We start with a 94-residue minibinder aimed at a zinc- or iron-chelating domain-containing protein.

Here is the target: MPRRCNSTRPAPSPRRGATLIAPMHPCLTCGACCAYFRVSFHWSEADPEQGGQVPIELTEPLRVHERVMRGTSATKPRCIALDADIGRYSRCTIHDRRPSVCAAVPASLEFGERSAQCDKSRLAHGLPLLLESDWVGVAEAERNPLP

And here is the starting design: MKIYRIRNLLITANPKSKKPKNFEEVPPSPEYNIEQIYIQGAGFLFLPGGLLDEIEKILKKFKGVKIEKEEEGITAYLSKEDFEKLLEILKKLQ

Predicted starting complex, target first:
Amino acid sequence: MPRRCNSTRPAPSPRRGATLIAPMHPCLTCGACCAYFRVSFHWSEADPEQGGQVPIELTEPLRVHERVMRGTSATKPRCIALDADIGRYSRCTIHDRRPSVCAAVPASLEFGERSAQCDKSRLAHGLPLLLESDWVGVAEAERNPLP
Amino acid sequence: MKIYRIRNLLITANPKSKKPKNFEEVPPSPEYNIEQIYIQGAGFLFLPGGLLDEIEKILKKFKGVKIEKEEEGITAYLSKEDFEKLLEILKKLQ
Repeated sequence: MPRRCNSTRPAPSPRRGATLIAPMHPCLTCGACCAYFRVSFHWSEADPEQGGQVPIELTEPLRVHERVMRGTSATKPRCIALDADIGRYSRCTIHDRRPSVCAAVPASLEFGERSAQCDKSRLAHGLPLLLESDWVGVAEAERNPLP
Repeated sequence: MKIYRIRNLLITANPKSKKPKNFEEVPPSPEYNIEQIYIQGAGFLFLPGGLLDEIEKILKKFKGVKIEKEEEGITAYLSKEDFEKLLEILKKLQ
């Protein structure tokens, strides 16, 4: 990762102290997919001359047309942009400049369907699968997968 | 660069872009705008089996298209007009 379904970040949230505050987006307490999958995308996404926004210094070449986020093409993958304690706290340090693949896939049940990659990464990190109850009270504006 | 999302596909298109690294340049033509496109799965899993093969078959129907298929995606070079037709076809593919 960067995380796909992330809303913005992470500061200590007022929601933690009050019963009337809406629950946080589940990905803010996850981070699993950013520490499981190879994150690859077209080289132009890291080239400002092409309008790419991904910071090229956080990437490395993968194939002829592809770059990969550093740390995600390793035996124990973990994206260089991931600031997380998996399952407790998570943020992508370049959330507003994420590769398109990171923004493209919602978390399981965020929009009514399971995501195999969300489930697979959570299980690999010992986290329970997301349930419908994890989405109760999460605002629709926070469920915005692409800019 | 423009990025298109069609269901489980992400397509990166670079109109009037620089030539691709490590590939021979497509010659410029004032009569012809060339899109360099890259088609990949949306997300981190490989595309479902055979979907890239289906997309390759669709691309081959355009005259003069150059296609480079790899494990995780397809790079293609085609006119802007043909790319717009491709987008419409892919929307129906679901």

All structures and binding effects here are computed predictions, not experimental measurements.

The binder presents several strands to the target. Its Ile3 and Leu10 meet target Ser100, while its Thr12 and Tyr38 rest on target His42. From the binder's loops, Phe44 nestles among target Phe37, Val39 and Val101, and Glu72 forms salt bridges with target Arg38 and Arg63. Each candidate makes substitutions in the best binder so far, our baseline, and is compared with it.

## Candidate 1

With phenylalanine in place of Gln40 and glutamate in place of Thr75, predicted affinity decreases sharply. Gln40 hydrogen-bonds to the backbone of target Ser40, which a phenyl ring cannot do, and Thr75 lies against target His65. The candidate has no reliable modelled pose, so the cause stays open.

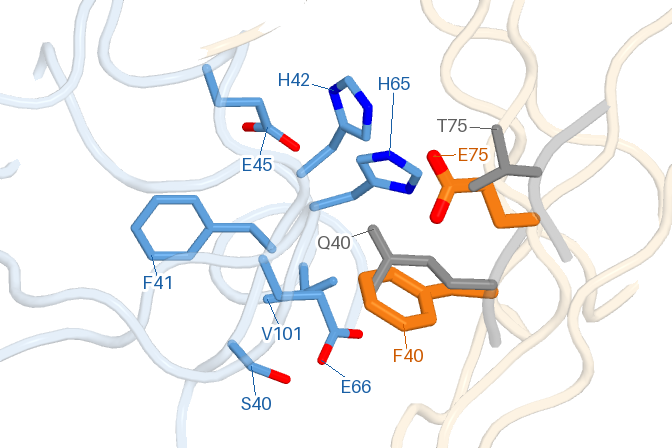
Phenylalanine in place of Gln40 and glutamate in place of Thr75, with old side chains gray, new ones orange and target residues, including Ser40 and His65, blue. Here and below, any dashes link polar atoms that lie close in one sampled model; some don't hold up in repeat predictions, and the text doesn't count them.

## Candidate 2

Aspartate in place of Ala42, with tyrosine in place of Glu68, is predicted to weaken binding greatly. In the baseline, Ala42 grazes target Ala104 and Val105, and Glu68 hydrogen-bonds to target His65. A charge beside that nonpolar patch may be costly, but the new contacts cannot be placed with confidence.

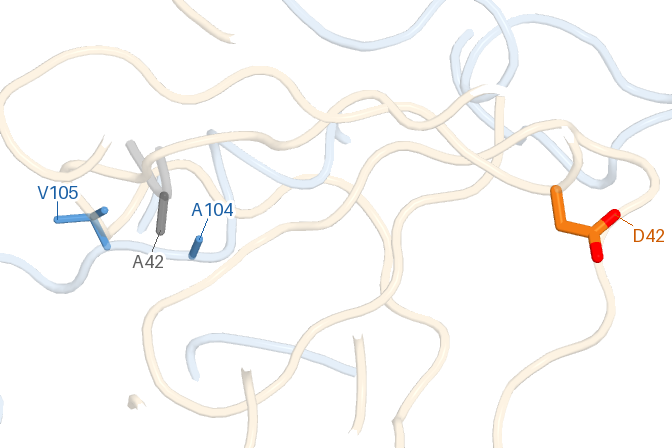
Aspartate in place of Ala42, overlaid on the baseline pose, by target Ala104 and Val105.

## Candidate 3

Take phenylalanine in place of Ile3 and serine in place of Gln36: predicted binding is much weaker. The ring keeps isoleucine's partners, target Glu45 and Ser100, but serine loses glutamine's faint contacts, and binder Thr12 leaves target His42. Perhaps the bulkier ring shifts how the strands sit.

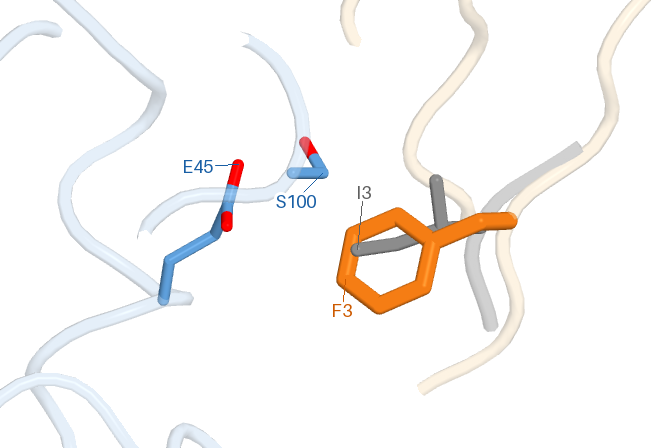
Phenylalanine in place of Ile3, with target Glu45 and Ser100.

## Candidate 4

With glutamine in place of Leu10 and lysine in place of Glu72, computed binding goes down steeply. Glutamine trades packing on target Ser100 and Val101 for a hydrogen bond to that serine. Lysine loses the salt bridges to target Arg38 and Arg63, which probably repel it. Either substitution could be responsible.

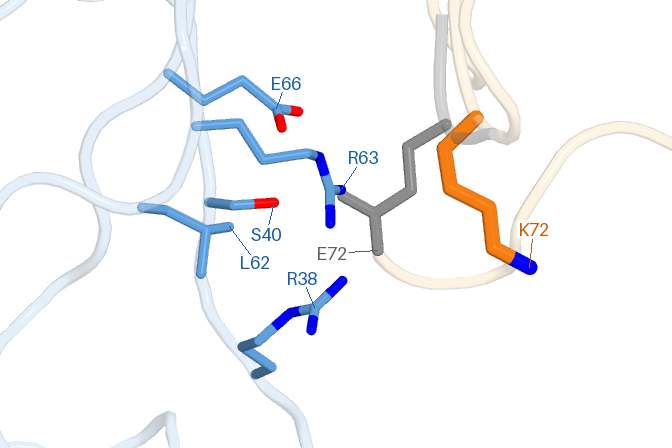
Lysine in place of Glu72, near target Arg38 and Arg63.

## Candidate 5

Next come asparagine in place of Tyr38 and tryptophan in place of Glu72, and predicted affinity decreases greatly. The binder gives up both its ring against target His42 and Glu66 and an acid facing the target's arginines. No dependable pose emerges to separate these losses.

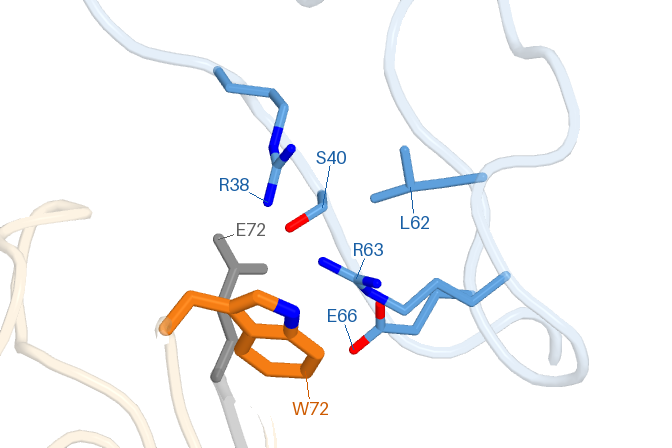
Tryptophan in place of Glu72, with target Arg38, Arg63 and Glu66.

## Candidate 6

Valine in place of Leu10 and asparagine in place of Phe23 leave predicted affinity about the same. Valine still reaches target Ser100 and Val101, suggesting that a smaller aliphatic side chain suffices. Asparagine lets go of target Val64. We keep the baseline.

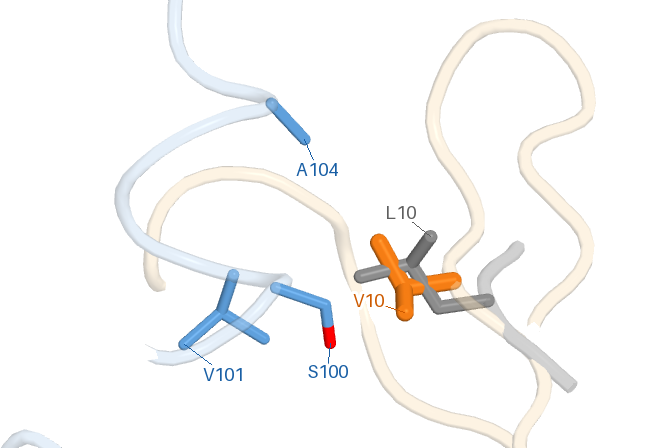
Valine in place of Leu10, beside target Ser100 and Val101.

## Candidate 7

With leucine in place of Phe23 and methionine in place of Leu45, computed binding hardly moves. Contact with target Val64 disappears again. Where Leu45 lies against target Phe37, Ala116 and Gln117, methionine only brushes the last. Neither original side chain seems essential in this baseline, which stays.

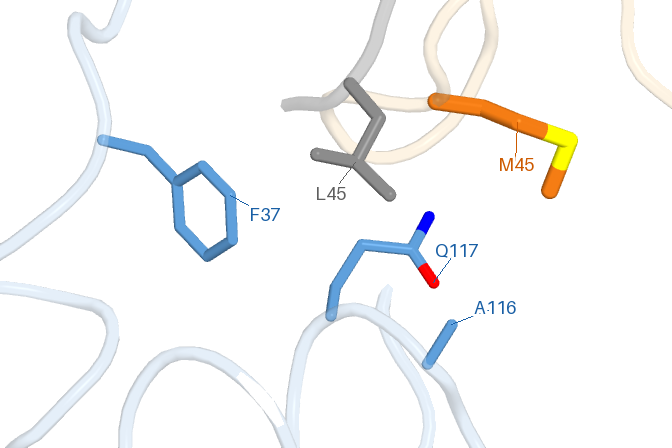
Methionine in place of Leu45, near target Phe37, Ala116 and Gln117.

## Candidate 8

Phenylalanine in place of Ile3, now with aspartate in place of Gln36, is predicted to weaken binding severely. Ile3 normally touches target Glu45 and Ser100, and Gln36 skims target His42, Trp43 and His65, but the new pose is uncertain. The ring is a shared suspect with candidate 3, although both also replace Gln36.

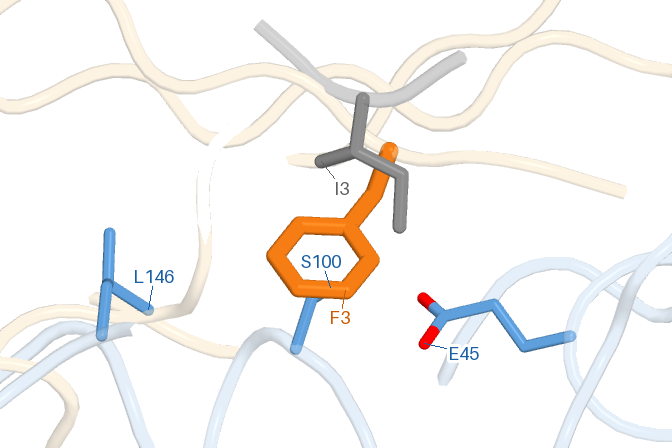
Phenylalanine in place of Ile3, overlaid on the baseline pose, by target Glu45 and Ser100.

## Candidate 9

For asparagine in place of Leu45 and leucine in place of Glu70, predicted binding is essentially unchanged. Asparagine swaps the old packing for a hydrogen bond to target Ser40, while binder Phe46 picks up target Ala116, Gln117 and Lys120, possibly compensating. Binder position 70 stays peripheral, and the baseline stands.

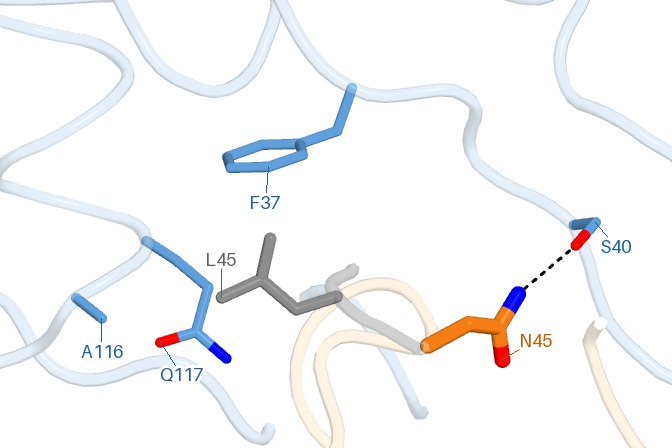
Asparagine in place of Leu45, with target Phe37, Ser40 and Gln117.

## Candidate 10

With valine in place of Asn14 and tyrosine in place of Glu72, predicted affinity increases. Valine exchanges a hydrogen bond to target Ser44 for packing against target His42, Trp43 and Gln50. Tyrosine gives up the salt bridges, but rests on and hydrogen-bonds to target Arg38, and removes a negative charge near target Glu66. Better packing and less repulsion may both help. The pair carries forward into the baseline.

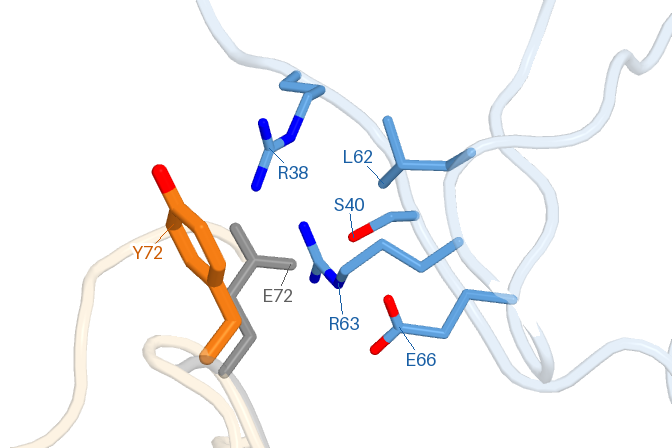
Tyrosine in place of Glu72, among target Arg38, Arg63 and Glu66.

## Candidate 11

Put tyrosine in place of Gln40 and lysine in place of Leu45, and predicted binding is far weaker. Tyrosine hydrogen-bonds to target Ser100 instead of the Ser40 backbone, and lysine finds no lasting partner. Binder Phe44 also loses target Gln117, so a disturbed loop may be part of the cost.

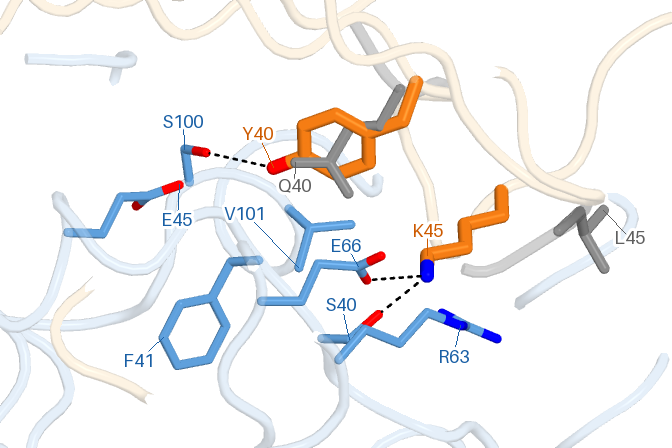
Tyrosine in place of Gln40 and lysine in place of Leu45, with target Ser40, Ser100 and Val101.

## Candidate 12

Valine in place of Asn22, with aspartate in place of Phe44, is predicted to weaken binding. Asn22 scarcely meets the target, whereas Phe44 fills a hydrophobic patch including target Phe37, Val39, Val101 and Cys102. Aspartate turns to hydrogen bonds with target Ser115 and Ala116, and the vacated patch is the likelier explanation.

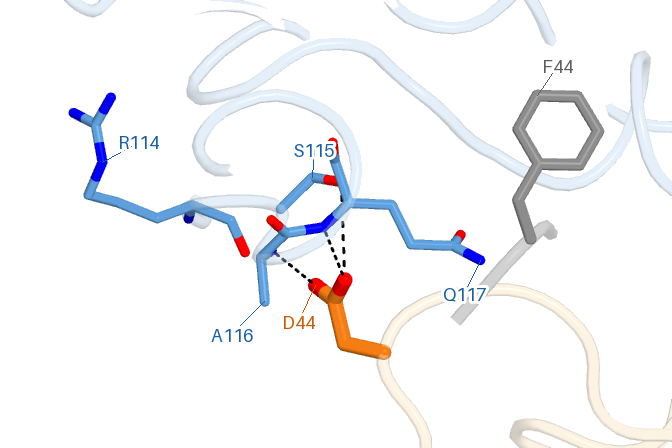
Aspartate in place of Phe44, with the old binder overlaid on the new pose, near target Ser115 and Ala116.

## Candidate 13

With glutamate in place of Ile3 and phenylalanine in place of Pro27, computed binding goes down sharply. The new acid hydrogen-bonds to target Ser100 but sits near target Glu45, plausibly turning isoleucine's packing into repulsion. At binder position 27, only a glancing contact with target His65 is lost.

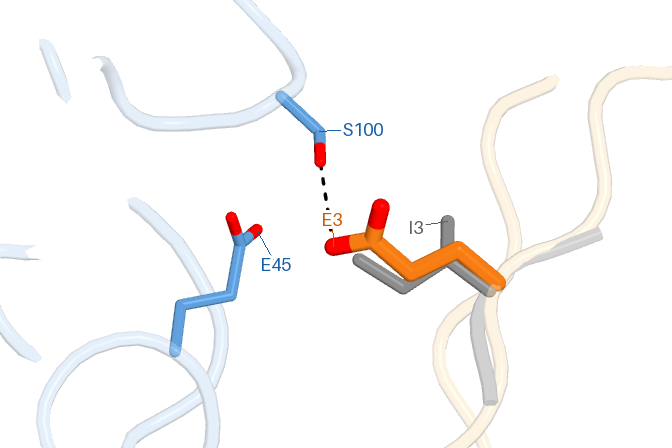
Glutamate in place of Ile3, beside target Glu45 and Ser100.

## Candidate 14

Glutamate in place of Leu45, with histidine in place of Glu70, is predicted to strengthen binding. The new glutamate keeps contact with target Phe37 and Gln117 and adds a salt bridge to target Lys120. Histidine gives up the bridge that Glu70 makes in this baseline to target Arg63, but also removes an acid near target Glu66.

Elsewhere, binder Glu24 and Glu25 engage the target around Trp43, Pro61 and His65, while binder Gln40 loses its contacts, so the gain may reflect a wider resettling. Both substitutions join the baseline.

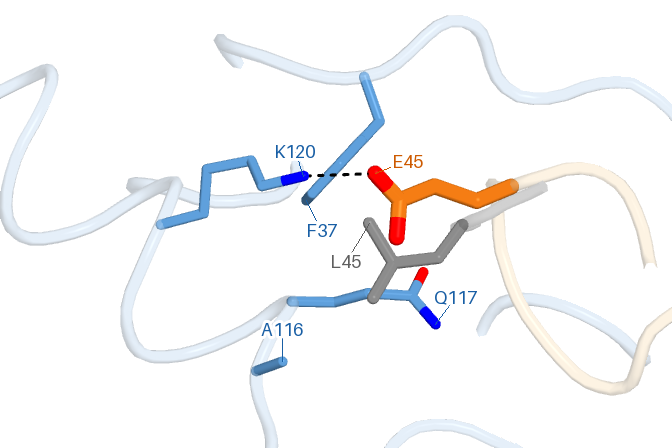
Glutamate in place of Leu45, with target Phe37, Gln117 and Lys120.

## Candidate 15

Given aspartate in place of Glu25 and phenylalanine in place of Tyr38, predicted affinity decreases. Aspartate, perhaps too short, loses packing on target Trp43, the salt bridge to target Arg67 and the backbone hydrogen bond with target His65. Phenylalanine preserves the ring's packing but lacks the hydroxyl that bonds to target Glu66. Both could matter.

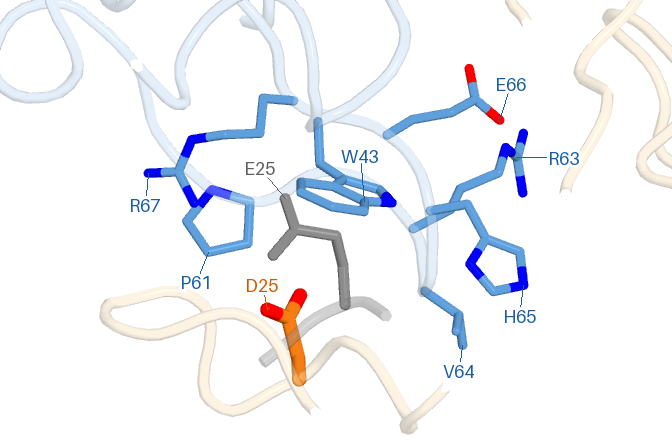
Aspartate in place of Glu25, near target Trp43, His65 and Arg67.

## Candidate 16

Now glycine in place of Arg5 accompanies phenylalanine in place of Leu10, and predicted binding is much weaker. Arg5 has only marginal contacts here, though glycine may loosen its strand. The new ring meets target Ala104 instead of Val101, and binder Phe23 loses target Ala46, Asp47 and Ile56, suggesting a broader change in fit.

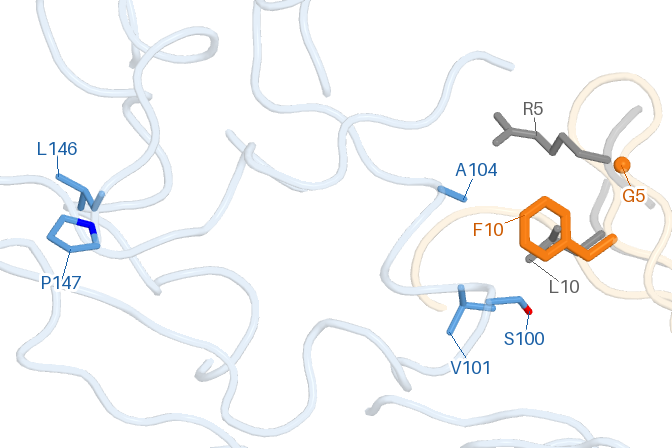
Phenylalanine in place of Leu10 and glycine in place of Arg5, with target Val101, Ala104 and Leu146.

## Candidate 17

With histidine in place of Phe23 and tyrosine in place of the binder's Glu45, computed binding goes down greatly. In this baseline, Phe23 sits among target Trp43, Ala46 and Ile56. Histidine moves to target Val64 and His65, and binder Glu24 and Glu25 lose packing. Tyrosine retains target Phe37 and Gln117 but cannot form the salt bridge to Lys120. Both sites plausibly contribute.

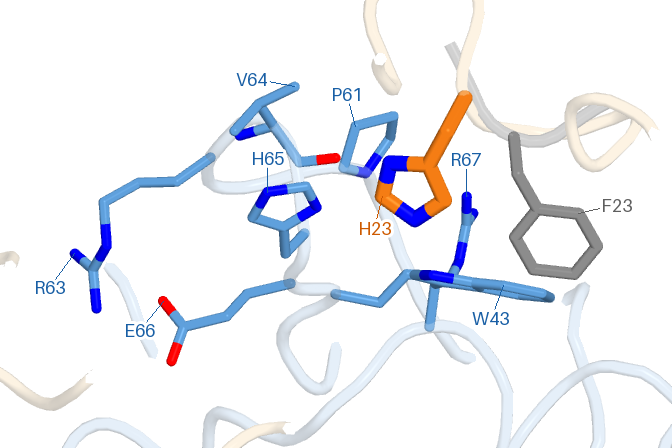
Histidine in place of Phe23, near target Trp43, Val64 and His65.

## What the predictions favor

The best design is candidate 14, with far stronger predicted binding than the start. It carries valine in place of Asn14, glutamate in place of Leu45, histidine in place of Glu70 and tyrosine in place of Glu72.

Here is its sequence: MKIYRIRNLLITAVPKSKKPKNFEEVPPSPEYNIEQIYIQGAGFEFLPGGLLDEIEKILKKFKGVKIEKHEYGITAYLSKEDFEKLLEILKKLQ

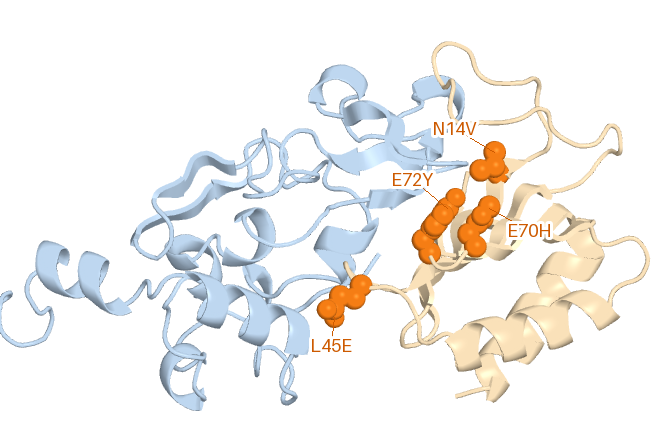
The final complex, with the target pale blue, the binder pale orange and side chains that differ from the start as orange spheres.

Because substitutions come in pairs, preferences at single positions remain inferences. On the binder's strands, the predictions favor modest aliphatic side chains at positions 3 and 10 near target Ser100, valine at 14 against target Trp43, and tyrosine at 38 for target His42 and Glu66.

In the binder's loops, they favor Phe44 in the hydrophobic patch around target Phe37, Phe23 against target Trp43 in the final arrangement, and neutral Tyr72 beside target Arg63 and Glu66. Glutamates at binder positions 25 and 45 reach target Arg67 and Lys120, respectively.

They argue against giving the binder aromatic rings at 3, 10 or 40, acids at 3 or 44, lysine at 45 or 72, or a shorter acid at 25.